Scientist: The target is an acyl carrier protein from Paenibacillus: MTRSEIEAKLKQIIIDTLKDEIALEHLNLEDKFEELGINSVIFIKTVVMIELDFNIEFDDSDLNVANFTDLKSLTDHVERKVNSAL

The starting binder is an antibody Fv: VH: EVQLVESGGGVVQPGGSLRLSCAVSGFTVSDHNMHWVRQAPGKGLDWVSLITRLLDLGYYADSVKGRFTISRDSSKNSLYLQMNSLRTEDTALYYCAKDGRFGSGSGIRALAIWGQGTMVTVSS VL: DIQMTQSPSSLSASVGDRVTITCRASQSIYLNLNWYQQKPGKAPKLLIYVASRLQSGVPSRFSGSGSGTDFTLTISSLQPEDFATYYCQQDDDYELTFGPGTKVDIK

Here is the predicted structure of the unmutated complex.
């Protein structure tokens, strides 16, 4: 899976999970999750869908939204997990 | 010793209900994704449902959506499948299963641990 | 959902034969394919995960290969205890899908 495919799929997961809660048209790689209104509950819902759609598992230490400032940092993490499963 | 023991199967008429249980020992049921898989007599394997380790979210095969509910009770270390509005095509041996953790950060949904199953027969 | 097919549906072989079973997905599932053995009256047993990785305790005569849409399970030297039905299963999607199975009979 290429980084471009991971990024696109991850964007769609976030849009689908949060479509009624935030402005989806403004979701950029550098947008900070705190400024988008993504709290701990919303983040864990996103992680559930990431785990299911990418067939990966977050470690317990990675379940904290504070560890991920923006979509770019989350994409970096997902790419590492997908590649280490190989 | 890791063990999954299913129970609650039986004979029921179409439209009836059953609740299946899966008693878990050797690991904590809430730490893992857990699944139900069924097998009609003489047929192949048919995935039914999963419950996620995070947030206890249930996901279902289209053929059972709206009729079946997966749940678990951490205090009893048990998994459940509530089956309502049963149909003759639901007749099968029902297994509970744990997906495996294969290396750090992997959520591979290979079903590493299975029970022996409990038989559900739906007939008039 | 992702449809899985297997070939052949059944086969007969002699002890010592090399047996190959194929599995095909309706779309690319990358390496997200697992193989199971099921003997009559028993629960399925995981053999292979991530297309080619051997589960602990599984004899080395079992191997898996493939990626994308086409996958193969190989038994290098068939043994009497290998009489069983073999299933592939994809885990690329949360809705898991099994192949229809391949029955292996020992001559």
């Amino acid at each position: 899976m290429t980084r471009s495919e991971i990024e696109a799929k991850l964007k769609q997961i976030i849009i689908d999970t949060l479509k009624d809660e935030i402005a989806l048209e403004h979701l950029n790689l550098e947008d900070k999750f705190e400024e988008l209104g993504i709290n701990s509950v919303i983040f864990i819902k996103t992680v559930v869908m990431i785990e299911l759609d990418f067939n990966i598992e977050f470690d317990d230490s990675d379940l904290n939204v504070a560890n991920f400032t923006d979509l770019k940092s989350l994409t970096d993490h997902v790419e590492r997990k997908v590649n280490s499963a190989l | 010793e890791v063990q999954l023991v299913e129970s609650g199967g039986g004979v029921v008429q179409p439209g009836g209900s059953l609740r299946l249980s899966c008693a878990v020992s050797g690991f904590t049921v809430s730490d893992h994704n857990m699944h139900w898989v069924r097998q009609a007599p003489g047929k192949g394997l048919d995935w039914v449902s999963l419950i996620t380790r995070l947030l206890d979210l249930g996901y279902y095969a289209d053929s059972v959506k709206g009729r079946f509910t997966i749940s678990r009770d951490s205090s009893k270390n048990s998994l459940y499948l509530q089956m309502n509005s049963l149909r003759t095509e639901d007749t099968a041996l029902y297994y509970c299963a744990k997906d495996g953790r294969f290396g750090s950060g992997s959520g591979i949904r290979a079903l590493a641990i299975w029970g022996q199953g409990t038989m559900v027969t739906v007939s008039s | 959902d992702i449809q899985m097919t297997q070939s052949p549906s059944s086969l007969s072989a002699s002890v010592g034969d090399r047996v190959t079973i194929t599995c095909r997905a309706s779309q690319s599932i990358y390496l997200n394919l697992n193989w199971y053995q099921q003997k009559p009256g028993k629960a399925p047993k995981l053999l292979i995960y991530v297309a080619s990785r051997l589960q602990s305790g599984v004899p080395s005569r079992f191997s898996g290969s493939g990626s994308g849409t086409d996958f193969t399970l190989t038994i290098s030297s068939l043994q009497p205890e290998d009489f069983a039905t073999y299933y592939c299963q994809q885990d690329d999607d949360y809705e898991l899908t099994f192949g229809p199975g391949t029955k292996v009979d020992i001559k």

Where does it sit?

Colleague: Along a helical face bearing Ile44, Val48 and Leu52, and over the neighbouring loop from Asn55 to Phe58. Binder residues carry H: or L: for heavy or light chain, numbered sequentially along each, and target residues have no prefix. All structures and binding outcomes here are computed, not measured. Each mutant is compared with the template, the best design so far.

Scientist: How would H:Arg101Tyr + L:Tyr94Leu change engagement with the target?

Colleague: Predicted engagement is about the same, so the template stays. H:Tyr101 gives up arginine's salt bridge to Glu57, while L:Leu94 packs on Leu52 as tyrosine does. That bridge may be dispensable, or its loss offset as L:Asp93 no longer sits near the like-charged Asp53.

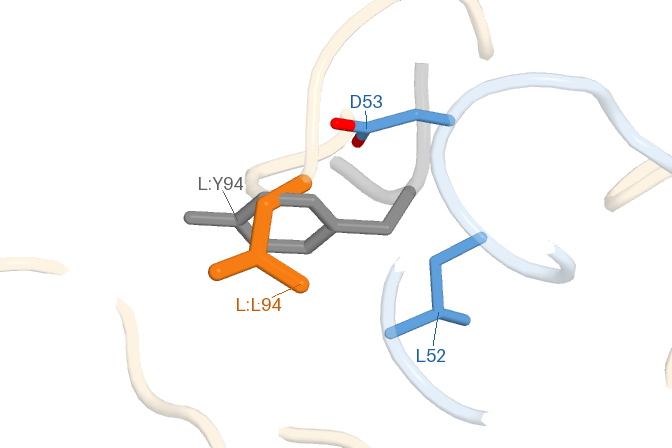
L:Tyr94Leu beside Leu52 and Asp53, with the old side chain gray, the new one orange and target residues blue. Dashes in these pictures mark polar contacts in a single prediction; the description keeps to bonds found in a majority of the models.

Scientist: What happens to affinity with H:Ile108Val + L:Asp91Ser?

Colleague: Predicted affinity rises, and this becomes the template. H:Val108 packs against Asn55, which isoleucine only grazes. L:Ser91 still hydrogen-bonds to Asn55, though aspartate's backbone bond is lost, and H:Ser106 settles against Ala85. Smaller side chains may fit better around Asn55, but neither swap can take sole credit.

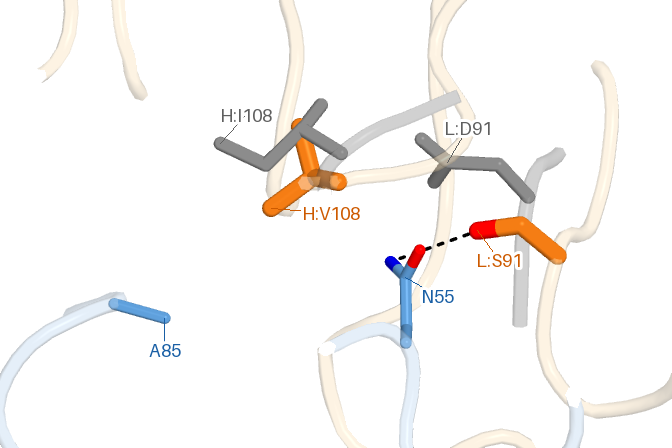
L:Asp91Ser and H:Ile108Val with Asn55 and Ala85.

Scientist: Any binding penalty from H:Ser106Val + L:Ser91Thr?

Colleague: None predicted, and no bonus either. Valine rests on Ala85 as serine does, and threonine's hydroxyl can preserve the bond to Asn55. H:Arg53 loses its salt bridge to Glu57 without apparent net cost.

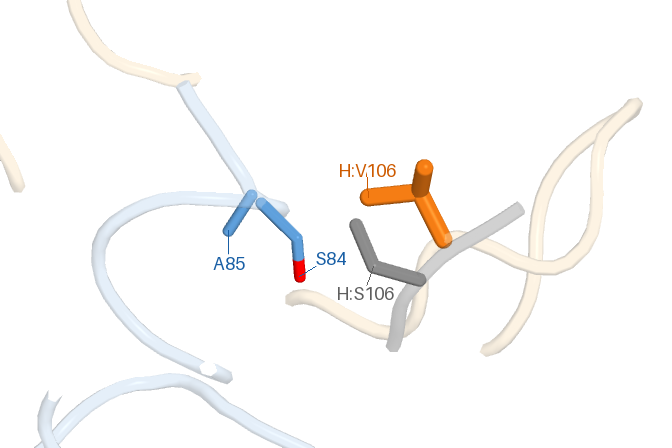
H:Ser106Val with Ser84 and Ala85.

Scientist: Would H:Leu55Gly + L:Arg53Val be a step backward?

Colleague: Yes, modelled binding worsens. Glycine has no side chain to replace leucine's packing on Ile44 and Lys45. Valine cannot make arginine's hydrogen bonds to the backbone of Ala85 and Leu86, at the end of the target chain. Either loss could be responsible.

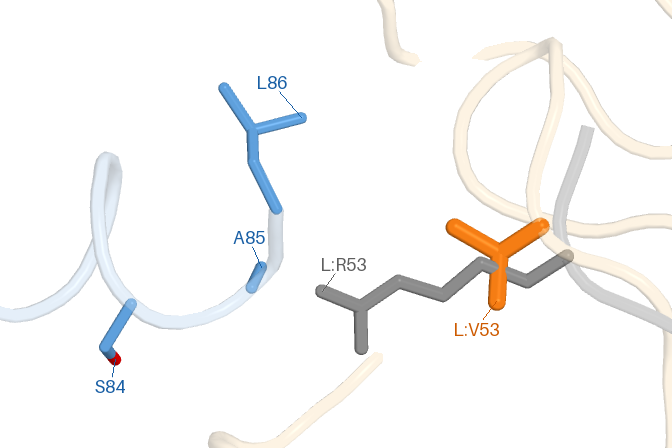
L:Arg53Val with Ser84, Ala85 and Leu86.

Scientist: How does H:Gly107Leu + L:Asn32Pro affect engagement?

Colleague: It is predicted to weaken it. H:Leu107, like the glycine, only skims the target. L:Pro32 loses asparagine's hydrogen bond and packing with Asn55, and L:Ser91 lets go of Asn55 too. Proline cannot donate a hydrogen bond and restricts the backbone, so it may unsettle this polar cluster.

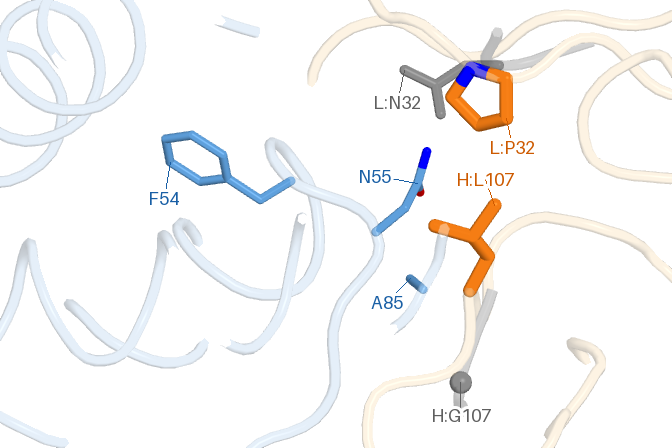
H:Gly107Leu and L:Asn32Pro with Phe54, Asn55 and Ala85, the old binder laid onto the new pose.

Scientist: Describe the change in affinity from H:Leu54Phe + H:Arg109Asp.

Colleague: Predicted affinity falls sharply, and the mutant cannot be placed reliably, so its contacts are unknown. In the template, H:Leu54 packs on Val48 and Leu63, while H:Arg109 lies against Leu52 and hydrogen-bonds to it and Asn55. Phenylalanine might crowd its site, and aspartate would bring a short, negative side chain to a leucine flanked by Glu51 and Asp53.

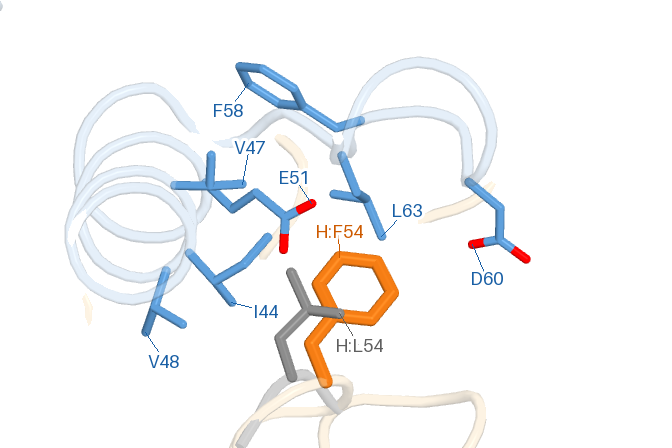
H:Leu54Phe laid onto the template's pose, with Ile44, Val47, Val48, Glu51, Phe58, Asp60 and Leu63.

Scientist: Is there a penalty for L:Tyr30Phe + L:Arg53Lys?

Colleague: Neither a penalty nor a gain is predicted. Phenylalanine keeps the packing on Met1 and Glu5, suggesting the hydroxyl adds little. Lysine, another long, positive donor, still reaches the backbone of Ala85 and Leu86, and also packs on Leu86.

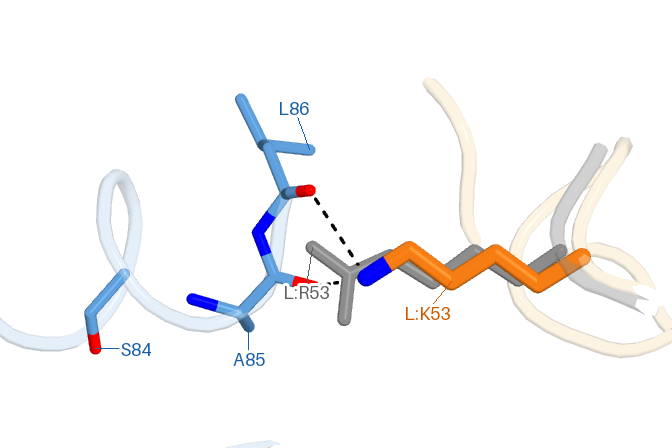
L:Arg53Lys with Ser84, Ala85 and Leu86.

Scientist: Would H:Gly107Tyr + L:Asp93Glu set the binder back?

Colleague: No, the prediction is more like standing still. Tyrosine packs on Ile56 and Glu57, which glycine only brushes, and L:Glu93 stays as marginal to Leu52 and Asp53 as aspartate. Backbone hydrogen bonds appear to Lys9, Asp53 and Asn55, while L:Leu31 leaves Leu86. Added contact does not necessarily improve a design.

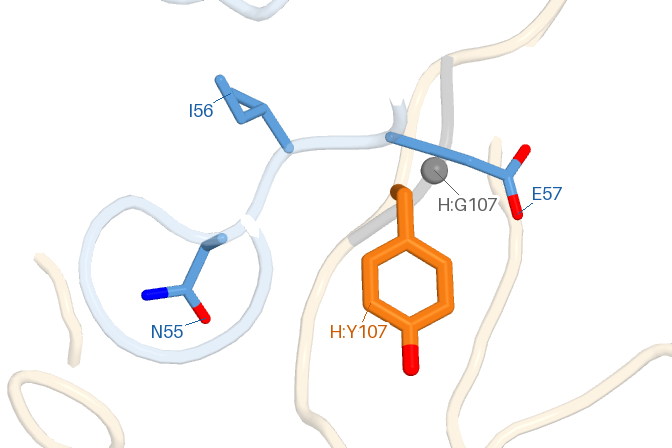
H:Gly107Tyr with Asn55, Ile56 and Glu57.

Scientist: What does H:Thr52Ile + H:Val108Ala do to engagement?

Colleague: It weakens computed engagement. Isoleucine adds Leu52 to threonine's contact with Val48, but alanine trades valine's packing on Asn55 for a backbone hydrogen bond. H:Arg53 also loses hold of Glu57 and the Phe58 backbone. The extra bulk may shift that neighbouring arginine, or alanine may be too small.

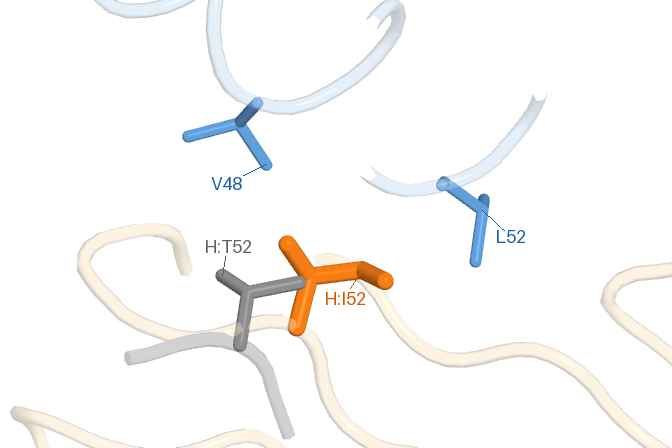
H:Thr52Ile with Val48 and Leu52.

Scientist: How does affinity respond to H:Leu55Phe + L:Val50Tyr?

Colleague: Predicted affinity falls. Phenylalanine covers Ile44 and Lys45 as leucine does, and tyrosine packs on Ala85 and Leu86, where valine scarcely reaches Ala85. These contacts do not explain the decline.

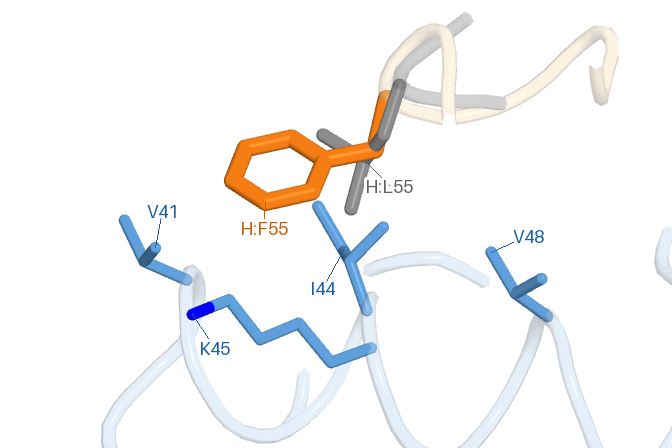
H:Leu55Phe with Val41, Ile44, Lys45 and Val48.

Scientist: Any cost to binding from H:Leu57Val + L:Tyr30Asn?

Colleague: None is expected, nor any benefit. The shorter valine loosens leucine's contact with Val48, and asparagine retains only a faint touch on Met1 where tyrosine covers Met1 and Glu5. H:Ser106 also leaves Ala85. These contacts seem to bear little load.

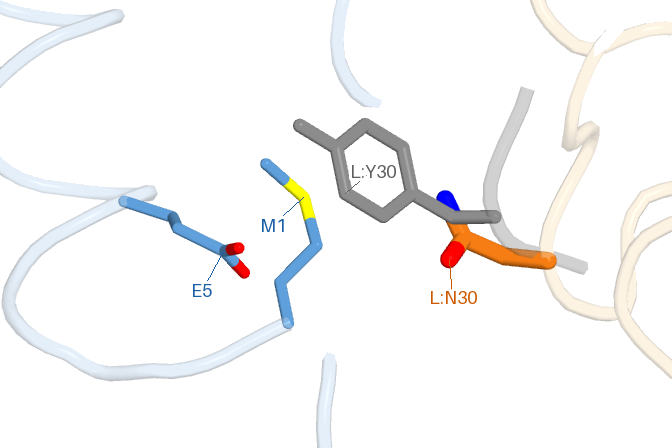
L:Tyr30Asn with Met1 and Glu5.

Scientist: Would H:Arg109Met + L:Val50Arg be a step backward?

Colleague: No, it is a large predicted step forward and becomes the template. Methionine gives up arginine's hydrogen bonds but packs on both Leu52 and Asn55. A flexible, uncharged chain may suit that spot because it covers leucine without burying a charge. L:Arg50 extends valine's light touch on Ala85 to Phe54, Val82 and Leu86.

L:Asn32 loses its hydrogen bond to Asn55, but L:Ser91 gains a backbone bond there, L:Asp92 gains one to Lys9, and L:Tyr94 packs on Met49. The benefit belongs to the pair of swaps.

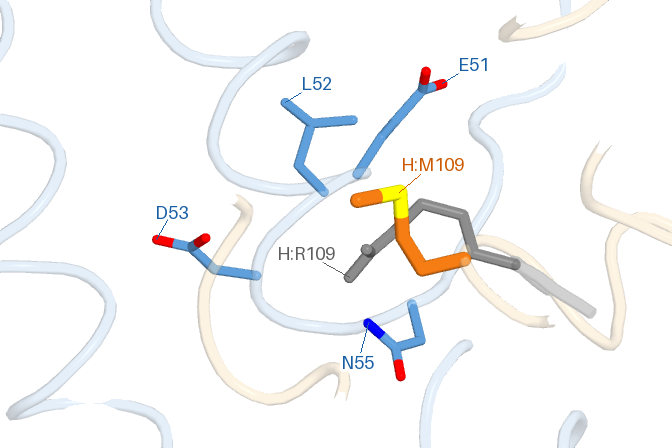
H:Arg109Met with Glu51, Leu52, Asp53 and Asn55.

Scientist: How would H:Leu55Asp + L:Tyr30His alter engagement?

Colleague: Predicted engagement weakens greatly. Aspartate abandons Ile44 and Lys45 and merely grazes Val48, while H:Leu57 comes off Val48. Histidine keeps Met1 but loses Glu5. Since the mutants with phenylalanine or asparagine at L:30 hold steady, the charge on the hydrophobic patch is the likelier cause.

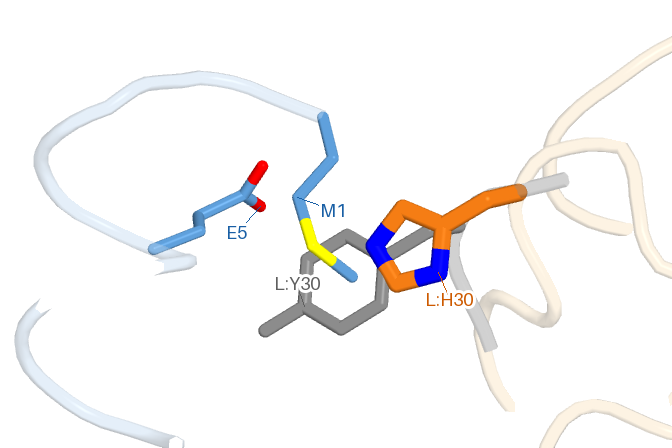
L:Tyr30His with Met1 and Glu5.

Scientist: What change in affinity follows H:Met109Arg + L:Glu95Trp?

Colleague: Predicted affinity drops steeply. The restored arginine makes a backbone hydrogen bond with Asn55 but loses methionine's packing there and on Leu52. H:Val108 also leaves Ile56, and H:Leu57 leaves Val48. Neither residue at L:95 has a lasting target contact. With L:Arg50 still present, this points to methionine's importance, although tryptophan could do indirect harm.

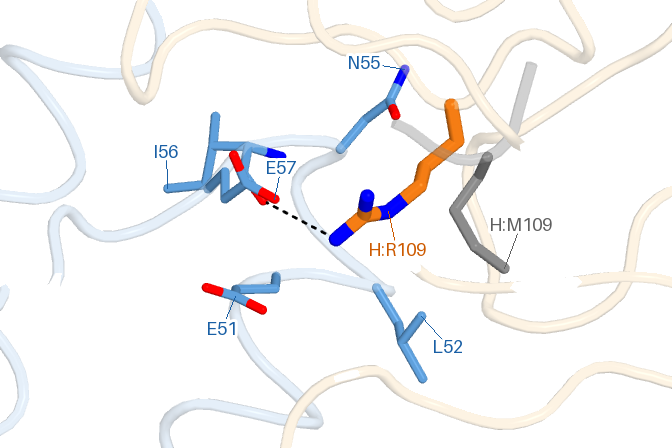
H:Met109Arg with Glu51, Leu52, Asn55, Ile56 and Glu57.

Scientist: Any binding penalty from H:Leu54Gln + H:Leu55Ile?

Colleague: Yes, a large predicted one. Glutamine keeps Leu63 but loses Val48, as does H:Leu57, while isoleucine still packs on Ile44 and Lys45. H:Arg53 moves its salt bridge from Glu57 to Asp60. A polar amide probably suits this hydrophobic surface poorly, and isoleucine's different branching may also reshape the loop.

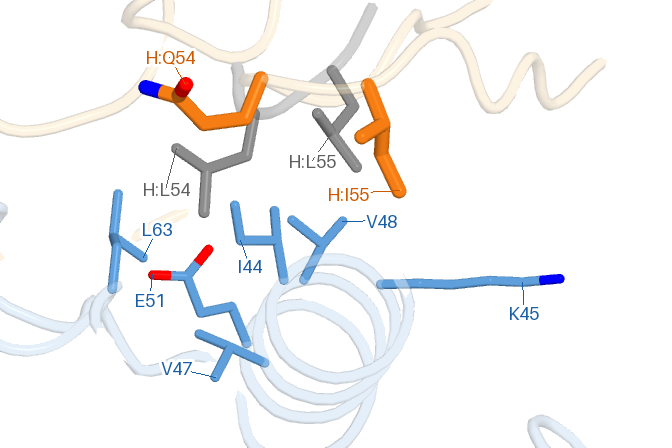
H:Leu54Gln and H:Leu55Ile with Ile44, Lys45, Val47, Val48, Glu51 and Leu63.

Scientist: Which design comes out best overall?

Colleague: The one carrying H:Ile108Val + H:Arg109Met + L:Val50Arg + L:Asp91Ser. It has a confidently modelled interface and is predicted to bind far better than the start.

Its sequence is: VH: EVQLVESGGGVVQPGGSLRLSCAVSGFTVSDHNMHWVRQAPGKGLDWVSLITRLLDLGYYADSVKGRFTISRDSSKNSLYLQMNSLRTEDTALYYCAKDGRFGSGSGVMALAIWGQGTMVTVSS VL: DIQMTQSPSSLSASVGDRVTITCRASQSIYLNLNWYQQKPGKAPKLLIYRASRLQSGVPSRFSGSGSGTDFTLTISSLQPEDFATYYCQQSDDYELTFGPGTKVDIK

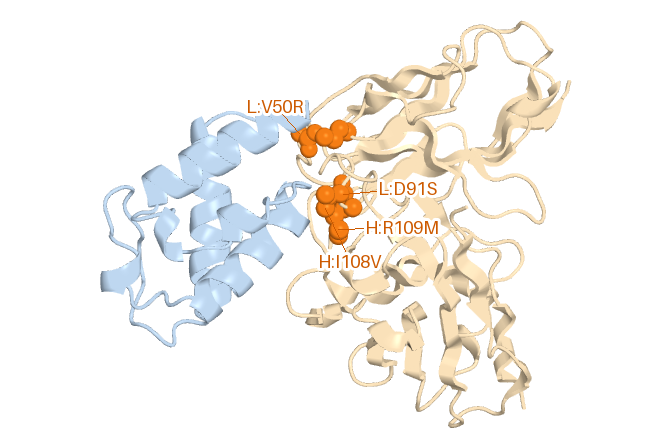
The whole final complex, with the target pale blue, the binder pale orange and side chains that differ from the start as orange spheres.

Scientist: So what does this target want from a binder?

Colleague: The predictions favor hydrophobic cover for the helical face: H:Leu54 on Val48 and Leu63, H:Leu55 on Ile44 and Lys45, and H:Met109 on Leu52. Around Asn55 they favor compact partners, with valine packing from H:108 and a small hydroxyl side chain at L:91. H:Arg53 pairs with Glu51 and Glu57, while a long, positive side chain at L:53 suits the backbone at the target's end. L:Arg50 accompanies the largest gain despite only light contact. L:30 appears tolerant.

They disfavor replacing H:Leu54 or H:Leu55, putting a charge at H:109, and possibly proline at L:32 or isoleucine at H:52. Since every swap comes with a partner, these preferences are inferences, with the most consistent support for the two leucines and the methionine.